# Designing a minibinder against a glycosyl hydrolase family 32 C-terminal domain

An exposed β-strand poses an awkward chemical problem: a binder has to satisfy its backbone hydrogen bonds while accommodating the charged, polar and greasy side chains around it. The site here lies on a glycosyl hydrolase family 32 C-terminal domain-containing protein from Lactobacillales. All structures and binding changes below are computational predictions, not experimental observations.

Target sequence: MKVKGNQLYQYPVEEMNKTKRLLEEKAEKINGLVTLHQPDENAYELEILLPENQQGILYLLANKERTRYLKVDFDSERGFVEVDRTNVGIGKMNETKSTRQSKFLPNKELKMNIFVDTSSVEIFFNDGLKVLSSLAFPEKEDTFIFLKMKESHVSTRLFKIE

Starting 84-residue minibinder: GVTFDADGNPVYEDYAGMPVDPDASDGDDEAQAGVPYTLEVEPDPDNPGRFIGSILPDRPVSKATALRRMAATARRYRAWRARQ

Backbone model:
């Protein structure tokens, strides 16, 4: 006898929710330093796809003058990313403690899904092989995103998280 | 290195290779809430559902603070993976 195992009403509990809205998408050749994006606030997801064997610096939480920033130094040829919080915000940081390198397989494409929420920056590498998370305290106006690379193709998508 | 706070509790300049339970308590750590850090977590292939984590804070923190921060990140990783 099948007891009405769902005599309780059955409803689809759809994950209502968190939706993300595409704010800006770019696919371009770059050579040198560019302003990649400037969201209105530090609350977003940034997806960056780079081909293998690329080196560069991603600046997050940056002011216009590029004197304050969180630096993400990447090298997909050698297989590492290095996050440096030394210059985030106005406060002083311990320079020897504000830098951390994460290693992964060399000679692979580098995909980063970067979640920024006020003072928190989390980077998911290559669909989640590792997560690197930083807490540092930018000024409210420090919303610039810069990218510095030699000649390369970059694809990015910037999303507002609602 | 290891040092001690005024109460004699050990605090460390970093924590590396720590087993992380994402469901461990994330109790209050207000004394060290403003300490900047960078941490890394990855799934532990030998223990499904668990993680290996490392954290480098700007100033020494307790082991409990280190584990709470890594567990929080591990929970966010788990949630992110579930959406992929």

Each variant was built on, and compared with, the best design so far, called the template. Mutations always refer to the binder.

## 1. Asp58→Lys

Asp58, in a binder loop, formed a salt bridge with target Arg85. The Asp58→Lys variant was predicted to leave the binder far less able to bind. No reliable bound arrangement emerged, plausibly because lysine turned an attraction to arginine into a repulsion.

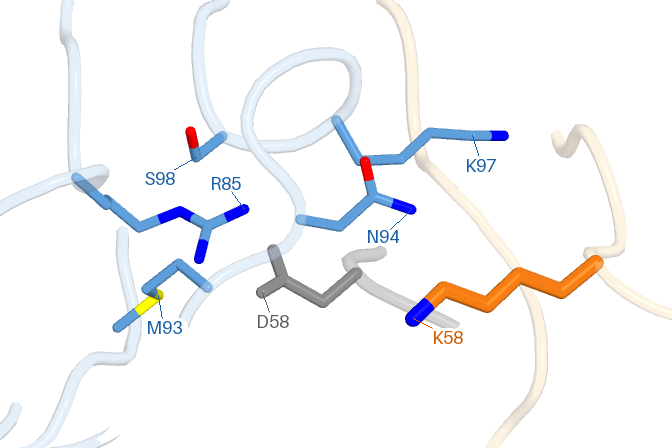
Asp58→Lys laid onto the template's pose near target Arg85, Lys97 and Ser98, with the old side chain gray, the new one orange and target residues blue. These views use one predicted model apiece and draw its polar contacts as dashes; the text counts only contacts that most of the models share.

## 2. Leu39→Phe

Leu39, on the binder's third strand, paired backbone to backbone with target Ser133 and rested against it. With Leu39→Phe introduced, predicted affinity fell sharply. The binder could not be placed with confidence, suggesting that the ring was too bulky to let the strands meet.

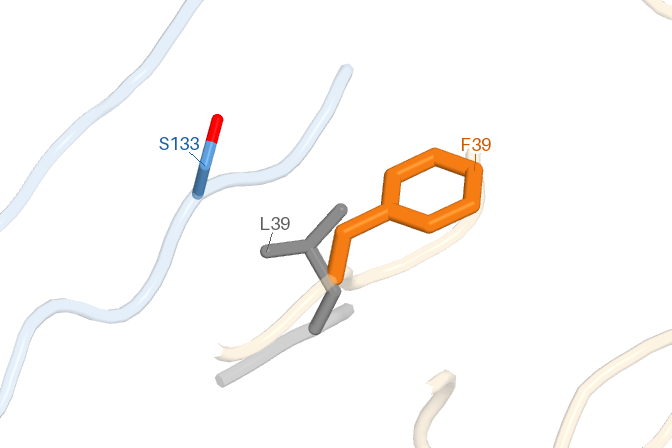
Leu39→Phe beside target Ser133.

## 3. Leu39→Val/Val41→Met

On that same strand, Leu39 and Val41 made backbone hydrogen bonds with target Ser133 and Val131, respectively. Together, the mutations yielded a tighter predicted binder, which became the template.

The backbone pairing survived. Val39 no longer packed against Ser133, while Met41 added packing against Val131. Binder Glu40 gained contact with target Ser102 and Leu132, and binder Glu42 formed a salt bridge with target Lys130, although binder Thr73 lost its hydrogen bond to target Glu122. Flexible methionine may have filled space that valine could not reach, but neither mutation was tested alone.

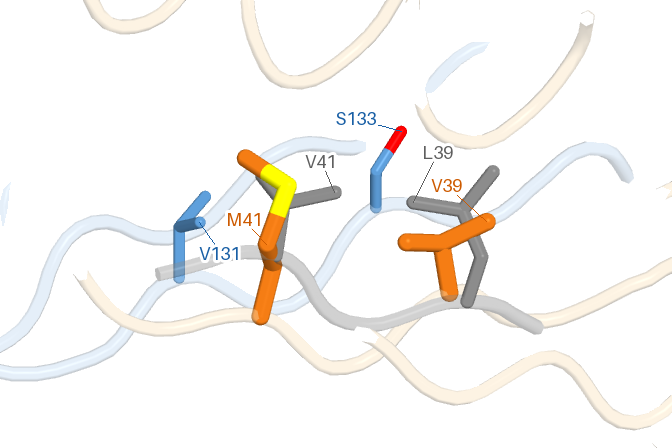
Leu39→Val/Val41→Met with target Val131 and Ser133.

## 4. Asp14→Asn

Asp14, on the binder's second strand, only grazed target Arg100. The Asp14→Asn variant was expected to bind less well. Asn14 had no persistent target contact, and the backbone of binder Ile55 lost its hydrogen bond to Arg100. Since the two side chains are similar in size, the missing negative charge probably mattered, even at a distance.

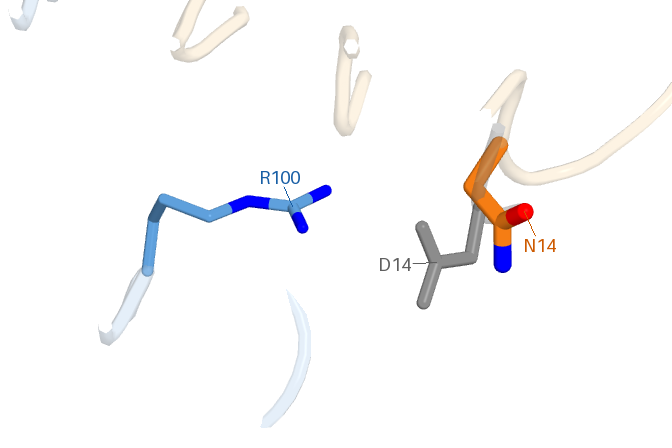
Asp14→Asn near target Arg100.

## 5. Trp80→Leu

Trp80, on the binder's second helix, lay across target Asn113, Phe115, Phe124, Asp127 and Gly128. With leucine in its place, computed affinity dropped steeply. Leu80 reached only the phenylalanines, and binder Met41 lost its packing on target Val131. New salt bridges elsewhere did not compensate, so this patch seemed to need the breadth of the indole ring as well as its hydrophobicity.

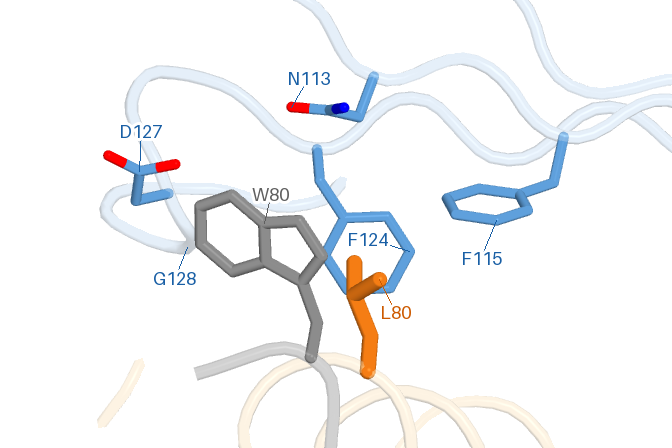
Trp80→Leu against target Asn113, Phe115, Phe124, Asp127 and Gly128.

## 6. Tyr37→Phe/Asp58→Pro

Tyr37, on the third strand, used its backbone to bond with target Arg85 and Leu135, and also packed against Leu135. Binder Asp58 made a salt bridge to Arg85 and a hydrogen bond to target Ser98. The double mutation yielded a much looser binder in the prediction, with no dependable pose. Proline removes the charge and restricts the loop, making it a reasonable suspect, though loss of the tyrosine hydroxyl could also have contributed.

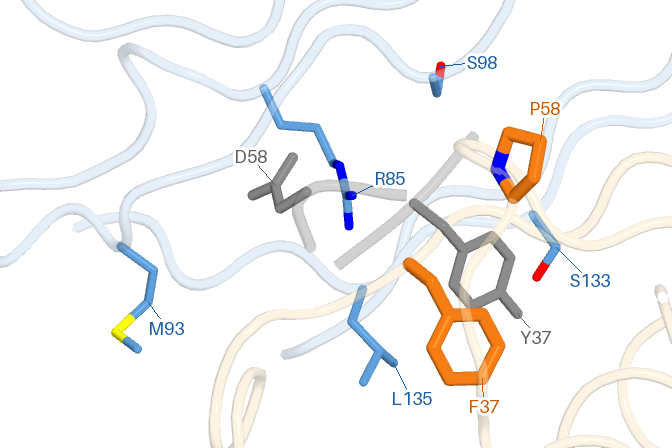
Tyr37→Phe/Asp58→Pro near target Arg85, Ser98 and Leu135.

## 7. Val39→His/Thr73→Tyr

Binder Val39 paired with the backbone of target Ser133, while Thr73, on the second helix, sat against target Val131 and Ser133. This variant was predicted to be far less capable of binding. No convincing complex formed. Both mutations put rings near the strand pairing, so crowding was a likely cause, as with Phe39, but their effects could not be separated.

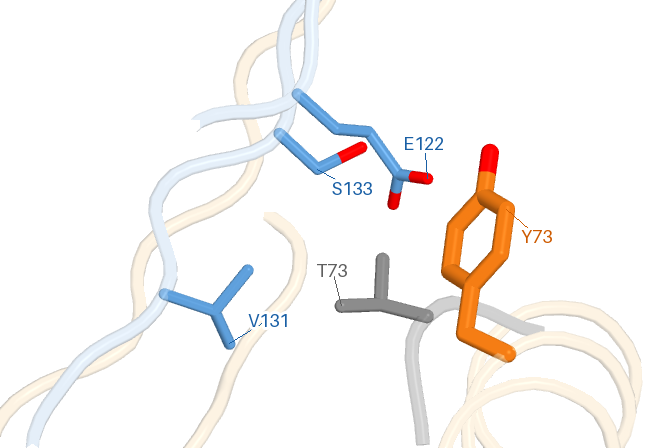
Thr73→Tyr laid onto the template's pose, with target Glu122, Val131 and Ser133.

## 8. Thr38→Val

Thr38, on the third strand, hydrogen-bonded to target Arg85 and Ser134. With Thr38→Val introduced, modelled affinity fell a long way. The binder shifted, and Val38 lay against target Lys130 and Leu132 without those bonds. Valine has nearly the shape of threonine, which suggests that the hydroxyl had helped hold the strand in position.

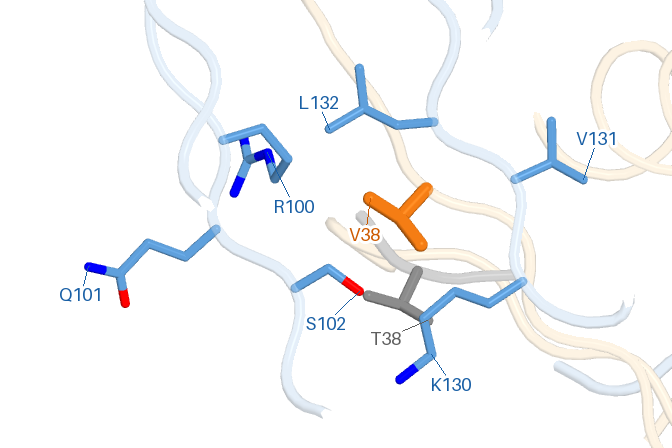
Thr38→Val with the template laid onto the new pose, near target Arg100, Lys130 and Leu132.

## 9. Tyr15→Asn

Tyr15 occupied a binder loop and made no lasting contact with the target. Replacing it with asparagine gave a much weaker predicted binder. Asn15 made no lasting contact either, but binder Met41, Ile55 and Leu56 lost interactions with target Val131, Arg100 and Thr99, respectively. Direct contacts did not explain this result; the tyrosine may have supported the binder's own fold.

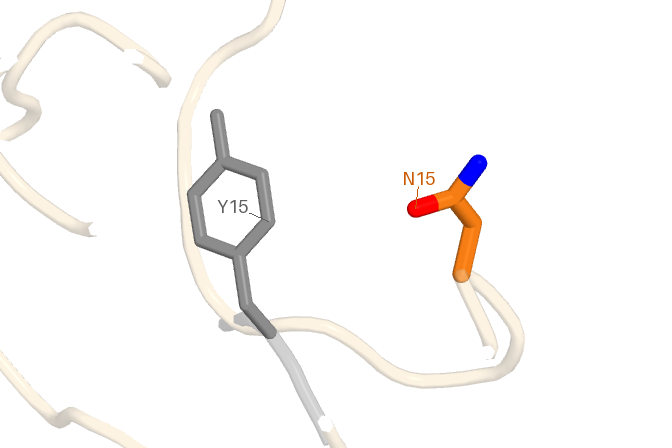
Tyr15→Asn with the template laid onto the new pose and no target residue close enough to show.

## 10. Gly34→Phe/Glu40→Thr

Binder loop residue Gly34 brushed target Phe137. Glu40, on the third strand, nestled among target Arg100, Ser102, Lys130 and Leu132, with a hydrogen bond to Ser102 and a salt bridge to Lys130. The variant was expected to be much less able to bind.

The pose moved, Phe34 still only skimmed Phe137, and Thr40 kept just the Leu132 contact. Removing a long, acidic side chain from between basic residues would explain the loss, although replacing a flexible glycine might have had its own cost.

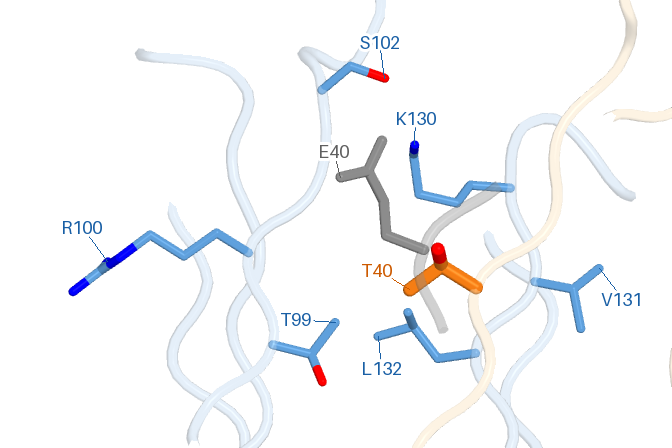
Glu40→Thr among target Arg100, Ser102, Lys130 and Leu132.

## 11. Pro57→Glu

Pro57, on the binder's fourth strand, had no stable contact with the target. With glutamate there, predicted affinity declined heavily. Glu57 hardly reached target Arg100, and in the shifted pose binder Asp58 paired with that arginine while binder Thr38 lost its bonds to target Arg85 and Ser134. Proline's rigidity was perhaps worth more here than an added charge.

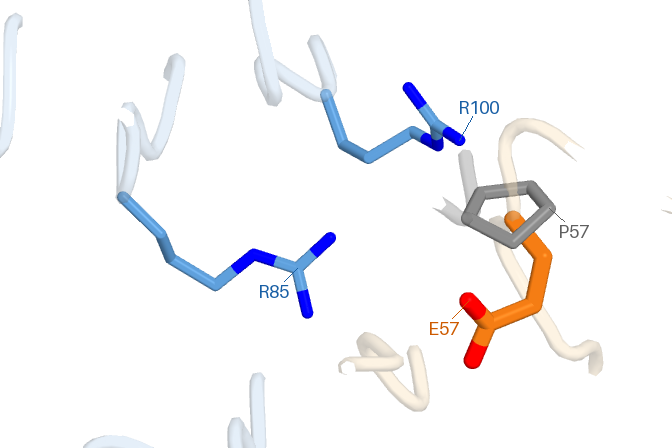
Pro57→Glu near target Arg85 and Arg100.

## 12. Leu56→Glu

Leu56, also on the fourth strand, leaned against target Thr99 and Arg100. Applied to the template, Leu56→Glu yielded a tighter computed binder and was carried forward.

Glu56 formed a salt bridge with Arg100, and its backbone hydrogen-bonded to target Arg85. Arg100 also gained a salt bridge with binder Glu40 and a hydrogen bond with binder Ser54, while losing its bond to the backbone of binder Ile55. Unlike the glutamate at position 57, this one appeared well placed to complement the arginine's charge.

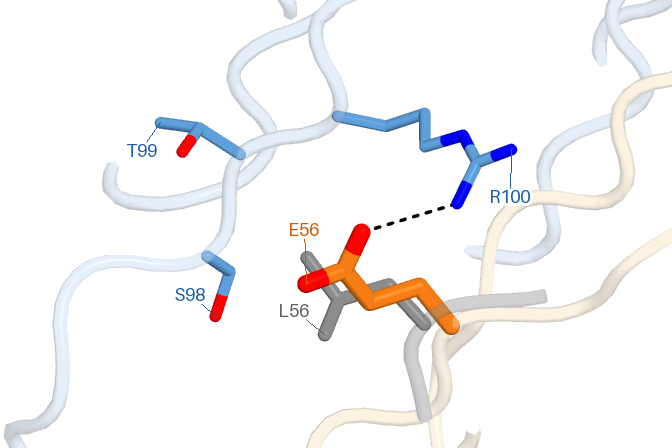
Leu56→Glu beside target Ser98, Thr99 and Arg100.

## 13. Arg81→Leu

Arg81, on the second helix, hydrogen-bonded to the backbone of target Gly128. The Arg81→Leu variant was predicted to be better able to bind, and it became the template.

Leu81 made only glancing contact with target Asp127 and Gly128. Elsewhere, binder Glu42 packed against target Lys130, and binder Arg76 replaced Thr73 as a hydrogen-bond partner of target Ser133. Leucine's own contacts did not account for the gain. Possibly the arginine's bond had not repaid the cost of immobilizing a long, well-solvated side chain.

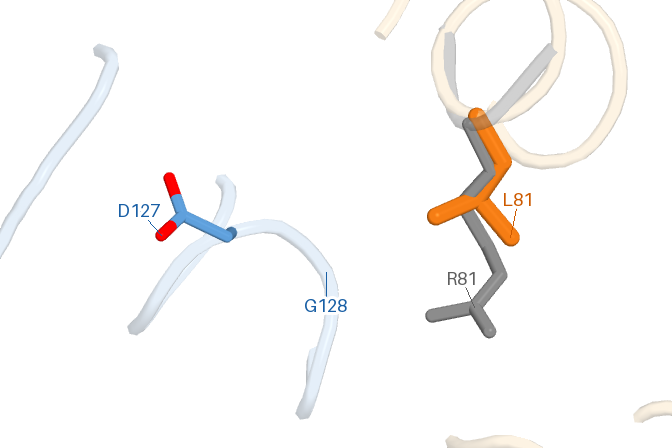
Arg81→Leu beside target Asp127 and Gly128.

## 14. Pro36→Tyr

Pro36, in the loop leading into the third strand, rested on target Phe137. With Pro36→Tyr introduced, modelled affinity plunged. Tyr36 bonded to the backbone of target Arg85 and packed against target Arg85, Ser98 and Ser134. However, the pose shifted, costing binder Thr38 its bond to Ser134 and binder Glu40 its salt bridge with target Arg100. The larger residue apparently made its contacts at the expense of more valuable ones.

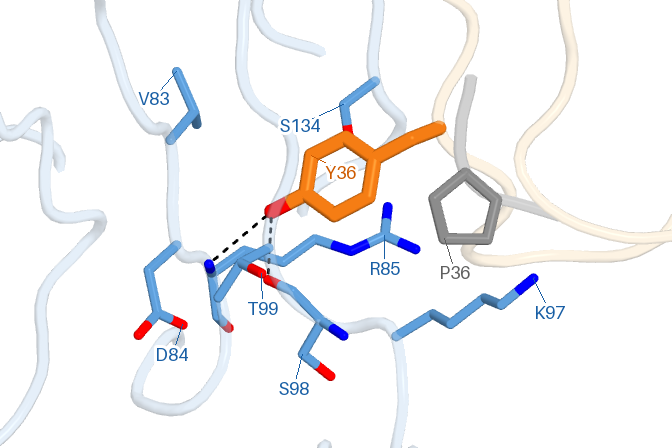
Pro36→Tyr with the template laid onto the new pose, near target Arg85, Ser98 and Ser134.

## 15. Ser54→Thr/Tyr77→Trp

Ser54, on the fourth strand, hydrogen-bonded to target Arg100. Tyr77, on the second helix, packed against target Phe124, Gly128, Lys130 and Val131 and bonded to the backbones of Gly128 and Lys130. These mutations yielded a looser predicted binder.

Thr54 kept its bond, whereas Trp77 retained most of the packing but lost the hydrogen bonds and the Lys130 contact. Binder Met41 and Glu42 also lost packing. The missing tyrosine hydroxyl was the likelier cause, though no variant isolated it.

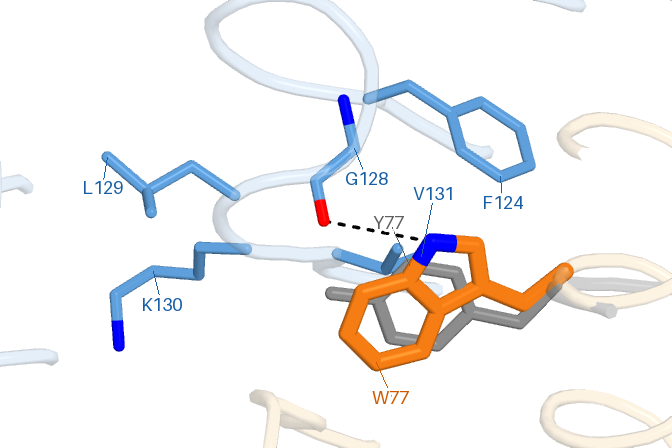
Tyr77→Trp against target Phe124, Gly128, Lys130 and Val131.

## What this target wants from a binder

The best design came from variant 13 and carried Leu39→Val/Val41→Met/Leu56→Glu/Arg81→Leu. It was predicted to bind far better than the start.

Final sequence: GVTFDADGNPVYEDYAGMPVDPDASDGDDEAQAGVPYTVEMEPDPDNPGRFIGSIEPDRPVSKATALRRMAATARRYRAWLARQ

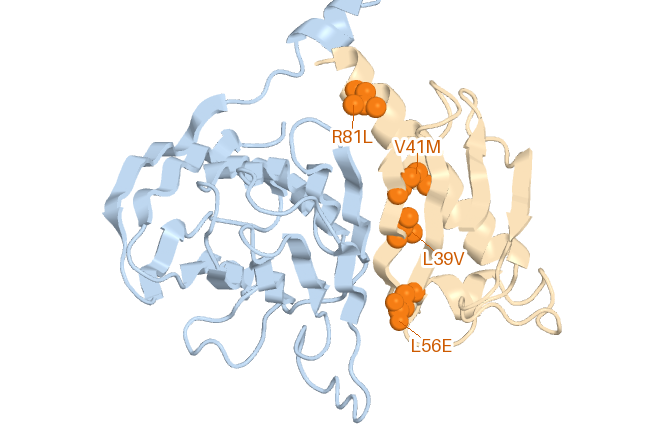
The final complex, with the target pale blue, the binder pale orange and side chains that differ from the start as orange spheres.

The predictions favor a binder strand whose positions 37, 39 and 41 pair with the backbone of target Leu135, Ser133 and Val131. Compact Val39 combined with longer Met41 suits this strand, supported by Pro36 against target Phe137 and a hydroxyl on Thr38.

Beside the strand, they favor acids at binder positions 40, 42, 56 and 58, facing target Arg85, Arg100 and Lys130, with binder Asp14 farther out. On the binder helix, they favor broad Trp80 over target Phe115 and Phe124, hydrogen-bonding Tyr77, and leucine over arginine at 81.

They disfavor rings at binder position 39, tyrosine at 36 and positive charge at 58. They also argue for keeping binder Tyr15 and Pro57, whose replacements were costly even though neither residue steadily touched the target.